# Reviewing a minibinder against an ArnR1-like winged helix domain

The target is an ArnR1-like winged helix-turn-helix domain-containing protein from a Chloroflexota bacterium.

Target sequence: MNGRRSNIQIIAEILRLGEATKTGIMYRVNLSHSQLQKYLDFLVEKRLLELVHNSNASIYRTTSKGKALLRDIERLSALLGE

Starting binder sequence: DDDDDEEEDDDDDDDDDNTDKRIAILLLIALELFFKRFEKNRDKFDDDEHREIPKTLEHIAFLLGDDNSDPRILRILRRIKRLARRADDD

Structure prediction before any mutation:
């Protein structure tokens, strides 16, 4: 389906999940482990995602800032007719 | 052989220790290019779009580049802010 996604599209797909493990994100966004890790490191560093450790797993959860970025990306797509 | 100092080979030293900044830079450059396309096609957008698109683009740039002291990122942010101000003034 997606031949070539921009970095901003990939970020939006990750943020749109809301909450997921790394493996869950990898499958739903269709990225390799190494590609995904680069995006996750960036998103956590910018506080767009937060990493929540529970006793059994590490969960990536979209922060309020991440939701604001997602809304802006989606608003821009709607304005341009995408 | 001995004017080797520059290219530096690129190092497997590979400067990836700043991967998060590299993604930020690539995203901000893409955003700047999008601003330029928007400005180049101004007559294709209505009044609401002329008002809202620059604001949205500037807010995206802020969210991606805030709290950063990297000079490359700061320079791109300044260019984006300048583009957003010109779009708003016109």
């Amino acid at each position: 389906m997606n031949g070539r996604r921009s970095n901003i599209q990939i970020i939006a797909e990750i943020l749109r999940l809301g909450e997921a493990t790394k493996t869950g994100i990898m499958y739903r966004v269709n990225l390799s482990h190494s590609q995904l890790q680069k995006y996750l490191d960036f998103l956590v560093e910018k506080r767009l995602l937060e990493l929540v450790h529970n006793s059994n797993a590490s969960i990536y959860r979209t922060t309020s800032k991440g939701k604001a970025l997602l809304r802006d990306i989606e608003r821009l797509s709607a304005l341009l007719g995408e | 052989d001995d004017d080797d100092d520059e290219e530096e080979d690129d190092d497997d030293d590979d400067d990836d220790d700043n991967t998060d900044k590299r993604i930020a830079i690539l995203l901000l450059i893409a955003l700047e290019l999008f601003f330029k396309r928007f400005e180049k096609n101004r007559d294709k957008f209505d009044d609401d779009e002329h008002r809202e698109i620059p604001k949205t683009l500037e807010h995206i740039a802020f969210l991606l580049g805030d709290d950063n002291s990297d000079p490359r990122i700061l320079r791109i942010l300044r260019r984006i802010k300048r583009l957003a101000r010109r779009a708003d003034d016109d």

All structures and binding outcomes here are computed, and none has been checked by experiment.

## Trial 1: L57M and D66E

The binder's L57, in helix 2, rests on target L76, while its loop residue D66 forms a salt bridge with target K65 and a backbone hydrogen bond to K46. With both mutated, computed binding holds steady, and the starting sequence remains the working design. M57 still meets L76, and E66 keeps the salt bridge without the hydrogen bond.

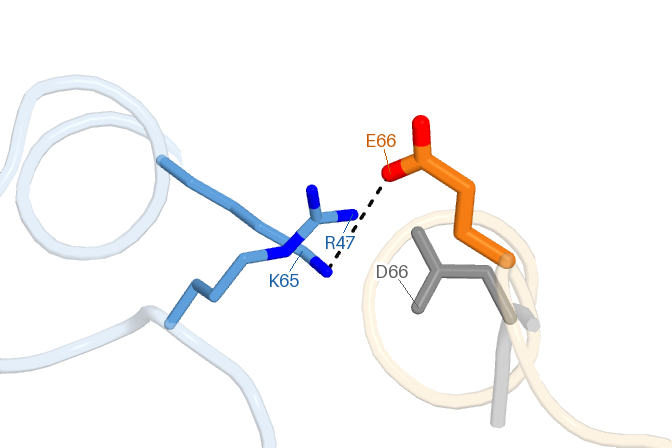
D66E near target R47 and K65, with the old side chain gray, the new one orange and target residues blue. Only one of the repeated predictions is pictured each time, with dashes for its possible hydrogen bonds; some don't hold up in repeat predictions, and the text doesn't count them.

## Trial 2: F34L and I60M

F34, in binder helix 1, lies against target L76 and L80; I60, in helix 2, contacts L69, D72 and I73. Computed binding goes up sharply, and both mutations enter the working design. L34 only grazes the target, but M60 extends its contacts to L76, and binder D66 gains a salt bridge with target K46. Flexible methionine may fit this largely nonpolar patch better, though either mutation could be responsible.

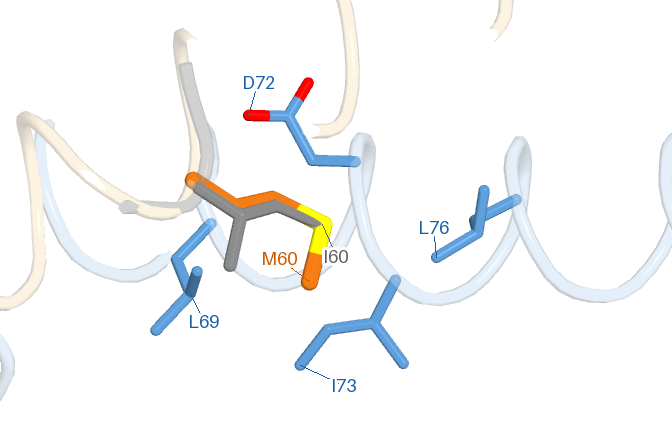
I60M with target L69, D72, I73 and L76.

## Trial 3: F45Y and G65E

The binder's loop residue F45 touches target L80, and G65, ending helix 2, skims target K46. The mutant is inferior by the score and is dropped. Y45 retains L80, E65 finds no lasting partner, and neighboring D66 loses its backbone hydrogen bond to K46. Glycine may allow a turn that glutamate disfavors, or the tyrosine hydroxyl may suit the nonpolar site poorly.

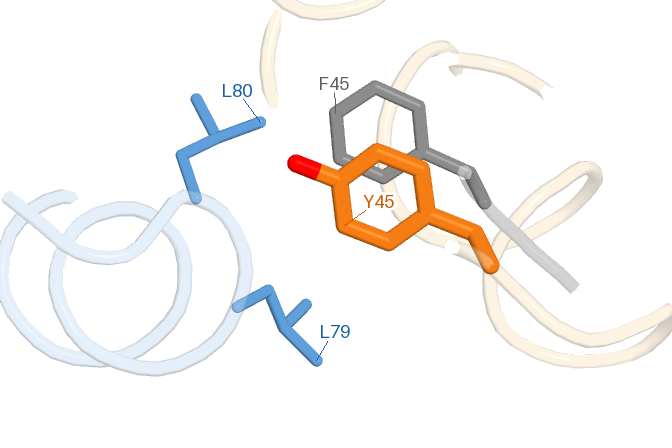
F45Y beside target L79 and L80.

## Trial 4: L34R and E49F

Binder L34 brushes target L76 and L80, and E49, in helix 2, hardly reaches L79. By the model, this variant is much less likely to bind, so neither mutation stays. R34 now contacts L80 and F49 contacts L79, while binder D66 loses its salt bridge with K46. Placing a charge beside the target's leucines may cost more than the added packing returns.

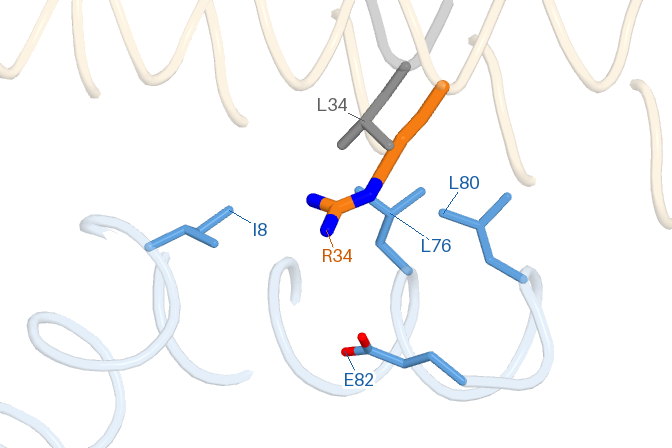
L34R among target I8, L76, L80 and E82.

## Trial 5: L57M and N68E

Binder L57 sits on target L76, and loop residue N68 has only marginal contact with K46. The score barely distinguishes this pair from the working design, which stands. M57 preserves its contact and E68 forms a salt bridge with K46, a sensible charge pairing that brings no evident gain here.

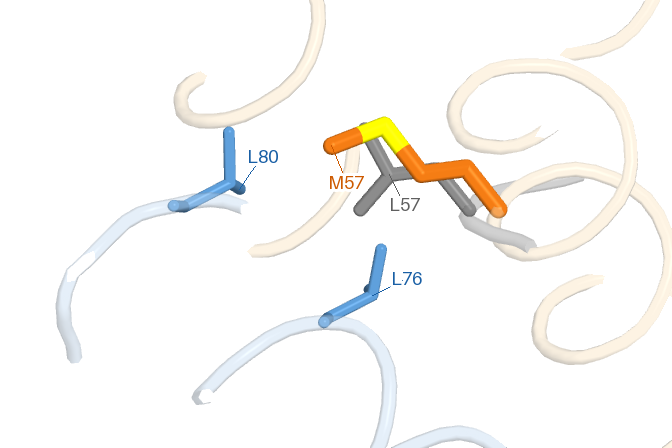
L57M next to target L76 and L80.

## Trial 6: D20N and L27K

In binder helix 1, D20 touches target F42 and lies near the like-charged E45; L27 nestles among N7, I8, I11 and F42. Computed binding goes down steeply, and the pair is discarded. N20 only grazes E45, K27 retains F42 alone, and the binder's backbone hydrogen bonds to K46 disappear. A charged lysine in a mostly hydrophobic site is the likelier cause.

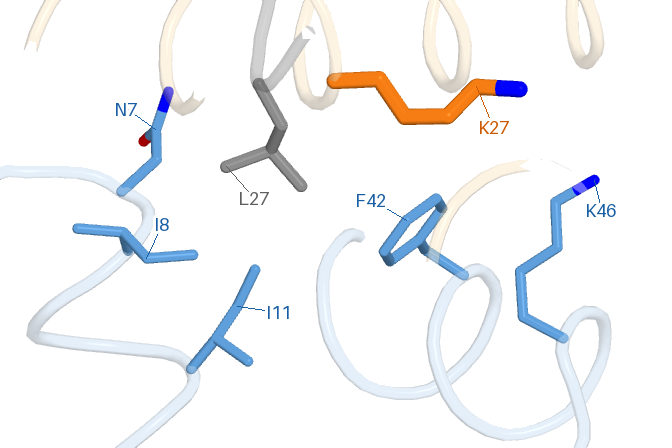
L27K with target N7, I8, I11, F42 and K46.

## Trial 7: I23L and D66E

I23, in binder helix 1, contacts target K38 and F42, while D66 pairs with K46 and K65. The result is superior by the score and becomes the working design. L23 trades K38 for N7 and Y39, keeping F42. E66 lies along K65 and keeps that salt bridge, but holds K46 only by a backbone hydrogen bond. Since D66E brought no gain in trial 1, leucine's fit against the aromatic residues may matter more, although the backgrounds differ.

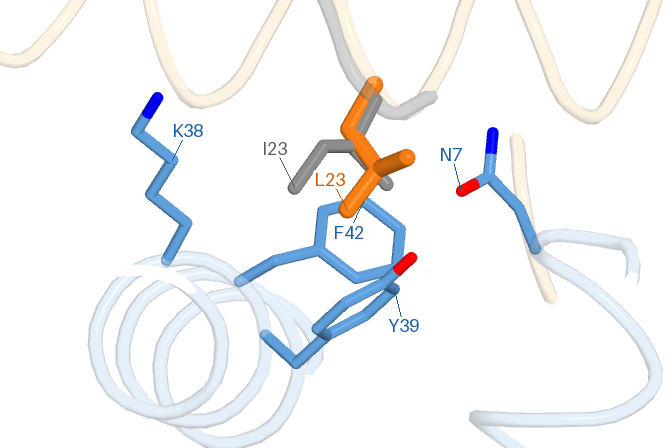
I23L amid target N7, K38, Y39 and F42.

## Trial 8: L23F and L57I

Binder L23 meets target N7, Y39 and F42, and L57 meets L76. Computed binding is essentially unchanged, leaving the working design as it is. F23 and I57 keep the same partners, suggesting that both sites accept some variation in hydrophobic shape.

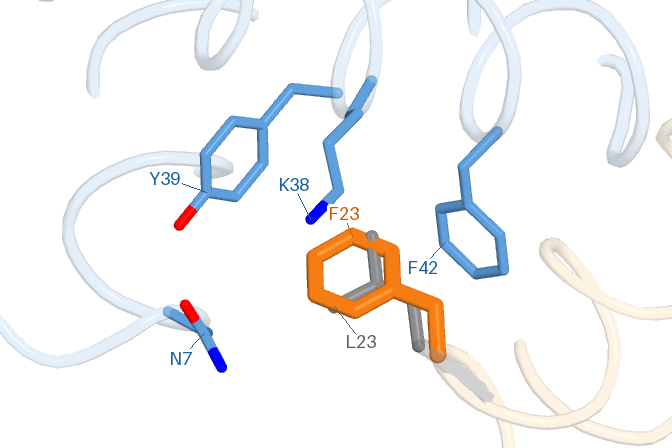
L23F with target N7, K38, Y39 and F42.

## Trial 9: A24I and L63Q

A24, in binder helix 1, lightly touches target F42; L63, in helix 2, covers K65, A68 and L69. The model rates the mutant far less likely to bind, and it is set aside. I24 presses against F42, but Q63 retains only K65, and binder H59 loses its hydrogen bond and packing with target D72. Polar glutamine probably covers this patch poorly, though the bulkier I24 could also displace the helices.

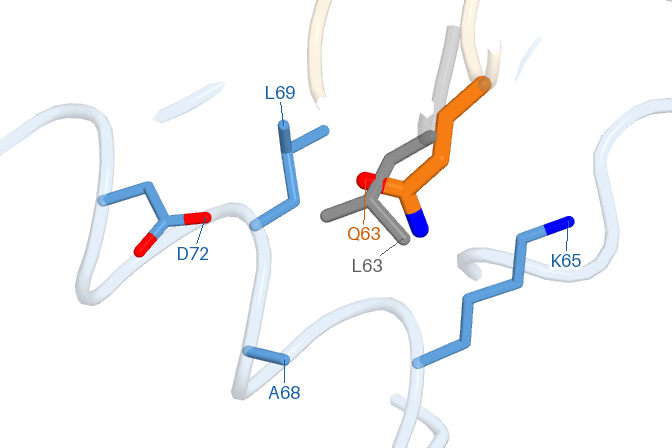
L63Q near target K65, A68, L69 and D72.

## Trial 10: L31F and L64F

L31, in binder helix 1, skims target I8. L64, in helix 2, contacts F42 and L69 and makes a backbone hydrogen bond to K46. This variant is markedly inferior by the score and goes no further. F31 reaches I8 and F64 adds L48, yet binder H59 again loses D72. The larger rings may wedge the binder out of position.

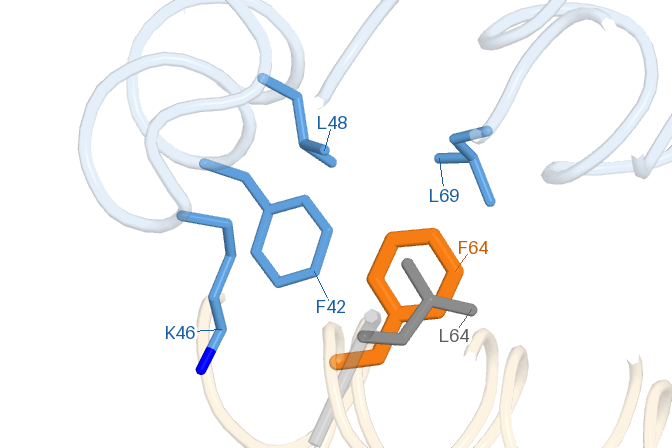
L64F with target F42, K46, L48 and L69.

## Trial 11: L23F and H59A

Binder L23 lies against target N7, Y39 and F42, while H59, in helix 2, leans on D72 and hydrogen-bonds to it. Computed binding falls a long way, so the working design is retained. F23 loses N7, A59 has no stable contact, and binder L63 and L64 both shed interactions. L23F was tolerated in trial 8, which points toward the missing bond to D72.

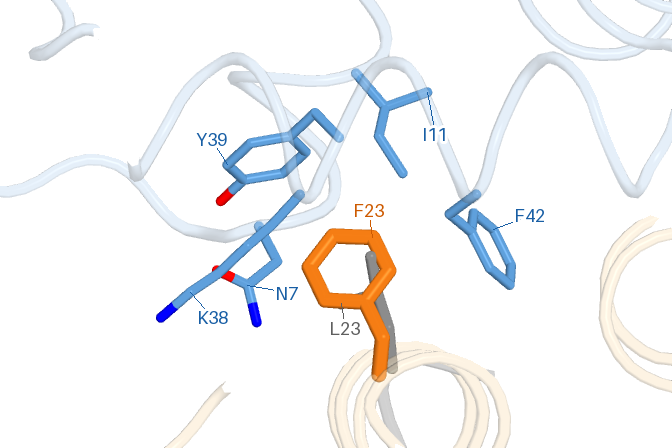
L23F among target N7, I11, K38, Y39 and F42.

## Trial 12: L26V and L63M

L26, in binder helix 1, only brushes target N7, whereas L63 spans K65, A68 and L69. By the model, binding is about as likely as before, and neither mutation is adopted. V26 stays peripheral and M63 keeps leucine's partners, consistent with a site that favors a nonpolar side chain.

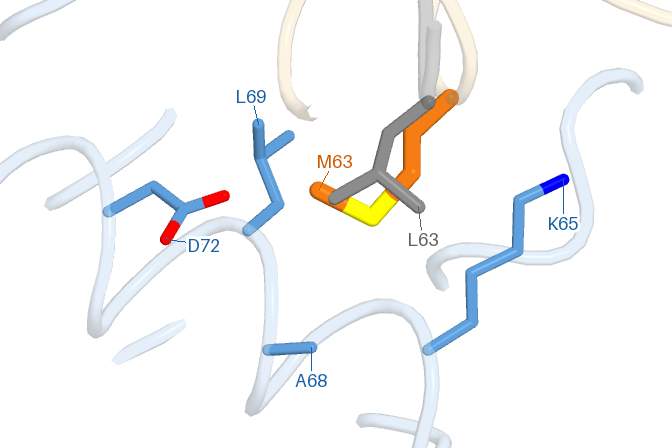
L63M beside target K65, A68, L69 and D72.

## Trial 13: D20N and N68E

Binder D20 sits against the like-charged target E45, and N68 grazes K46. Computed binding goes up, and both mutations are carried forward. N20 hydrogen-bonds to E45 and touches F42; E68 forms a salt bridge with K46, despite lying near E45. Replacing repulsion with a hydrogen bond plausibly helps, particularly as N68E gave no gain in trial 5, but the two mutations may work together.

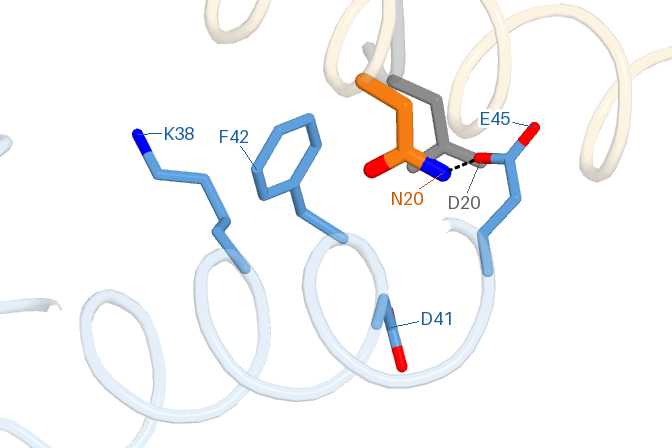
D20N with target K38, D41, F42 and E45.

## Trial 14: A30Q and L63K

A30, in binder helix 1, scarcely reaches target I8. L63 covers K65, A68 and L69, with a backbone hydrogen bond to K65. The pair proves inferior by the score and is not kept. Q30 contacts I8, and K63 retains the packing while forming a salt bridge with D72. However, the backbone bond disappears, as does binder H59's hydrogen bond to D72, suggesting that lysine competes for the aspartate.

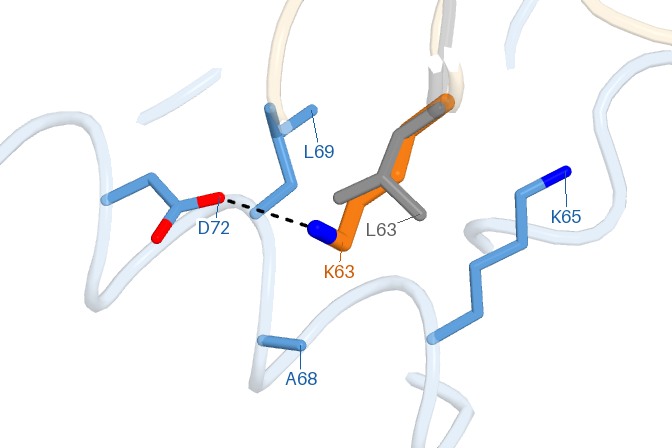
L63K near target K65, A68, L69 and D72.

## Trial 15: T19D and H59N

T19, in binder helix 1, rests on target K38, and H59 both touches and hydrogen-bonds to D72. Computed binding stays roughly level, and the working design carries on unaltered. D19 makes little contact with K38, while N59 preserves the hydrogen bond. Set against H59A, this suggests that the bond matters more than the ring.

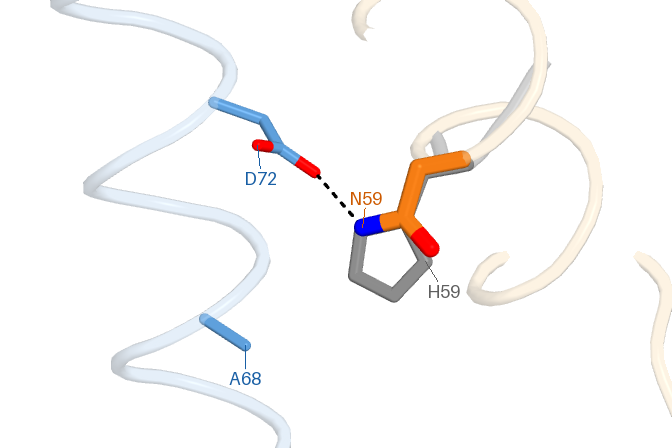
H59N beside target A68 and D72.

## Trial 16: L57M and L63K

Binder L57 contacts target L76, and L63 lies across K65, A68 and L69. The model finds this variant much less likely to bind, and it is dropped. M57 keeps L76, while K63 again pairs with D72 as H59's hydrogen bond vanishes. L57M was tolerated in earlier pairs, so lysine is the probable cause. The contacts do not explain why the decline exceeds that of trial 14.

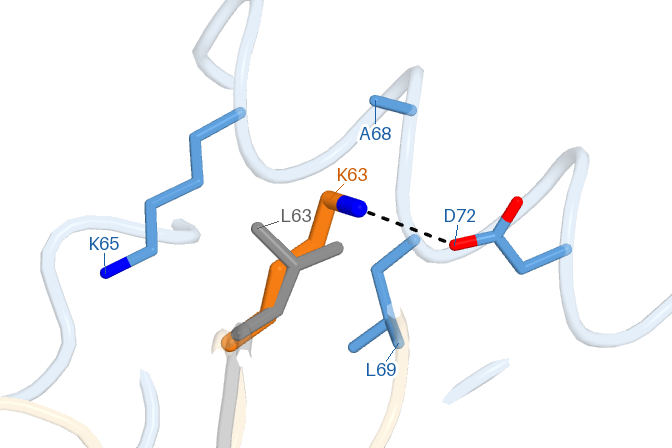
L63K with target K65, A68, L69 and D72.

## The best design and what the target favors

The best design overall comes from trial 13 and carries D20N, I23L, F34L, I60M, D66E and N68E. Its modelled interface is confident, and it is far superior to the start by the score.

Final binder sequence: DDDDDEEEDDDDDDDDDNTNKRLAILLLIALELLFKRFEKNRDKFDDDEHREIPKTLEHMAFLLGEDESDPRILRILRRIKRLARRADDD

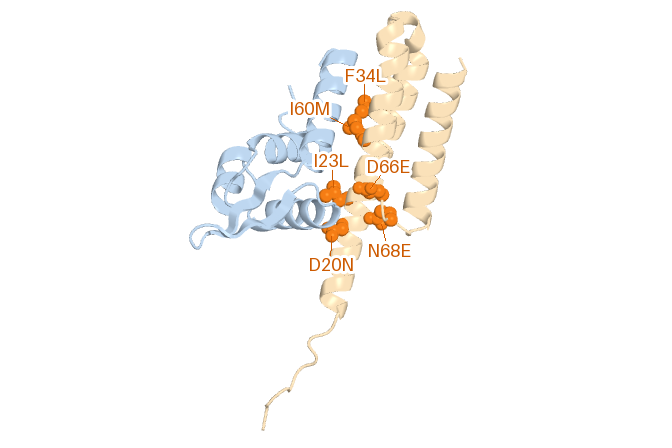
The whole final complex, with the target pale blue, the binder pale orange and side chains that differ from the start as orange spheres.

The predictions favor a hydrophobic center supplied by both binder helices. In helix 1, L23 and L27 cover target F42 and nearby N7, I8, I11 and Y39. In helix 2, M60 spans target L69, I73 and L76, supported by leucine at 64 and leucine or methionine at 63. Position 57 appears to accept leucine, isoleucine or methionine.

Around that center, the model favors histidine or asparagine at binder 59 to hydrogen-bond with target D72; every variant that loses this bond fares worse. It also favors neutral asparagine at 20 facing target E45, with acidic residues at 66 and 68 facing K65 and K46.

The changes to avoid, with the caveat that each was tested in a pair, are lysine at binder 27, arginine at 34, lysine or glutamine at 63, alanine at 59, and phenylalanines at 31 and 64 together. Extra contacts or salt bridges do not reliably raise predicted binding, especially when they disturb the hydrophobic packing or the bond to D72.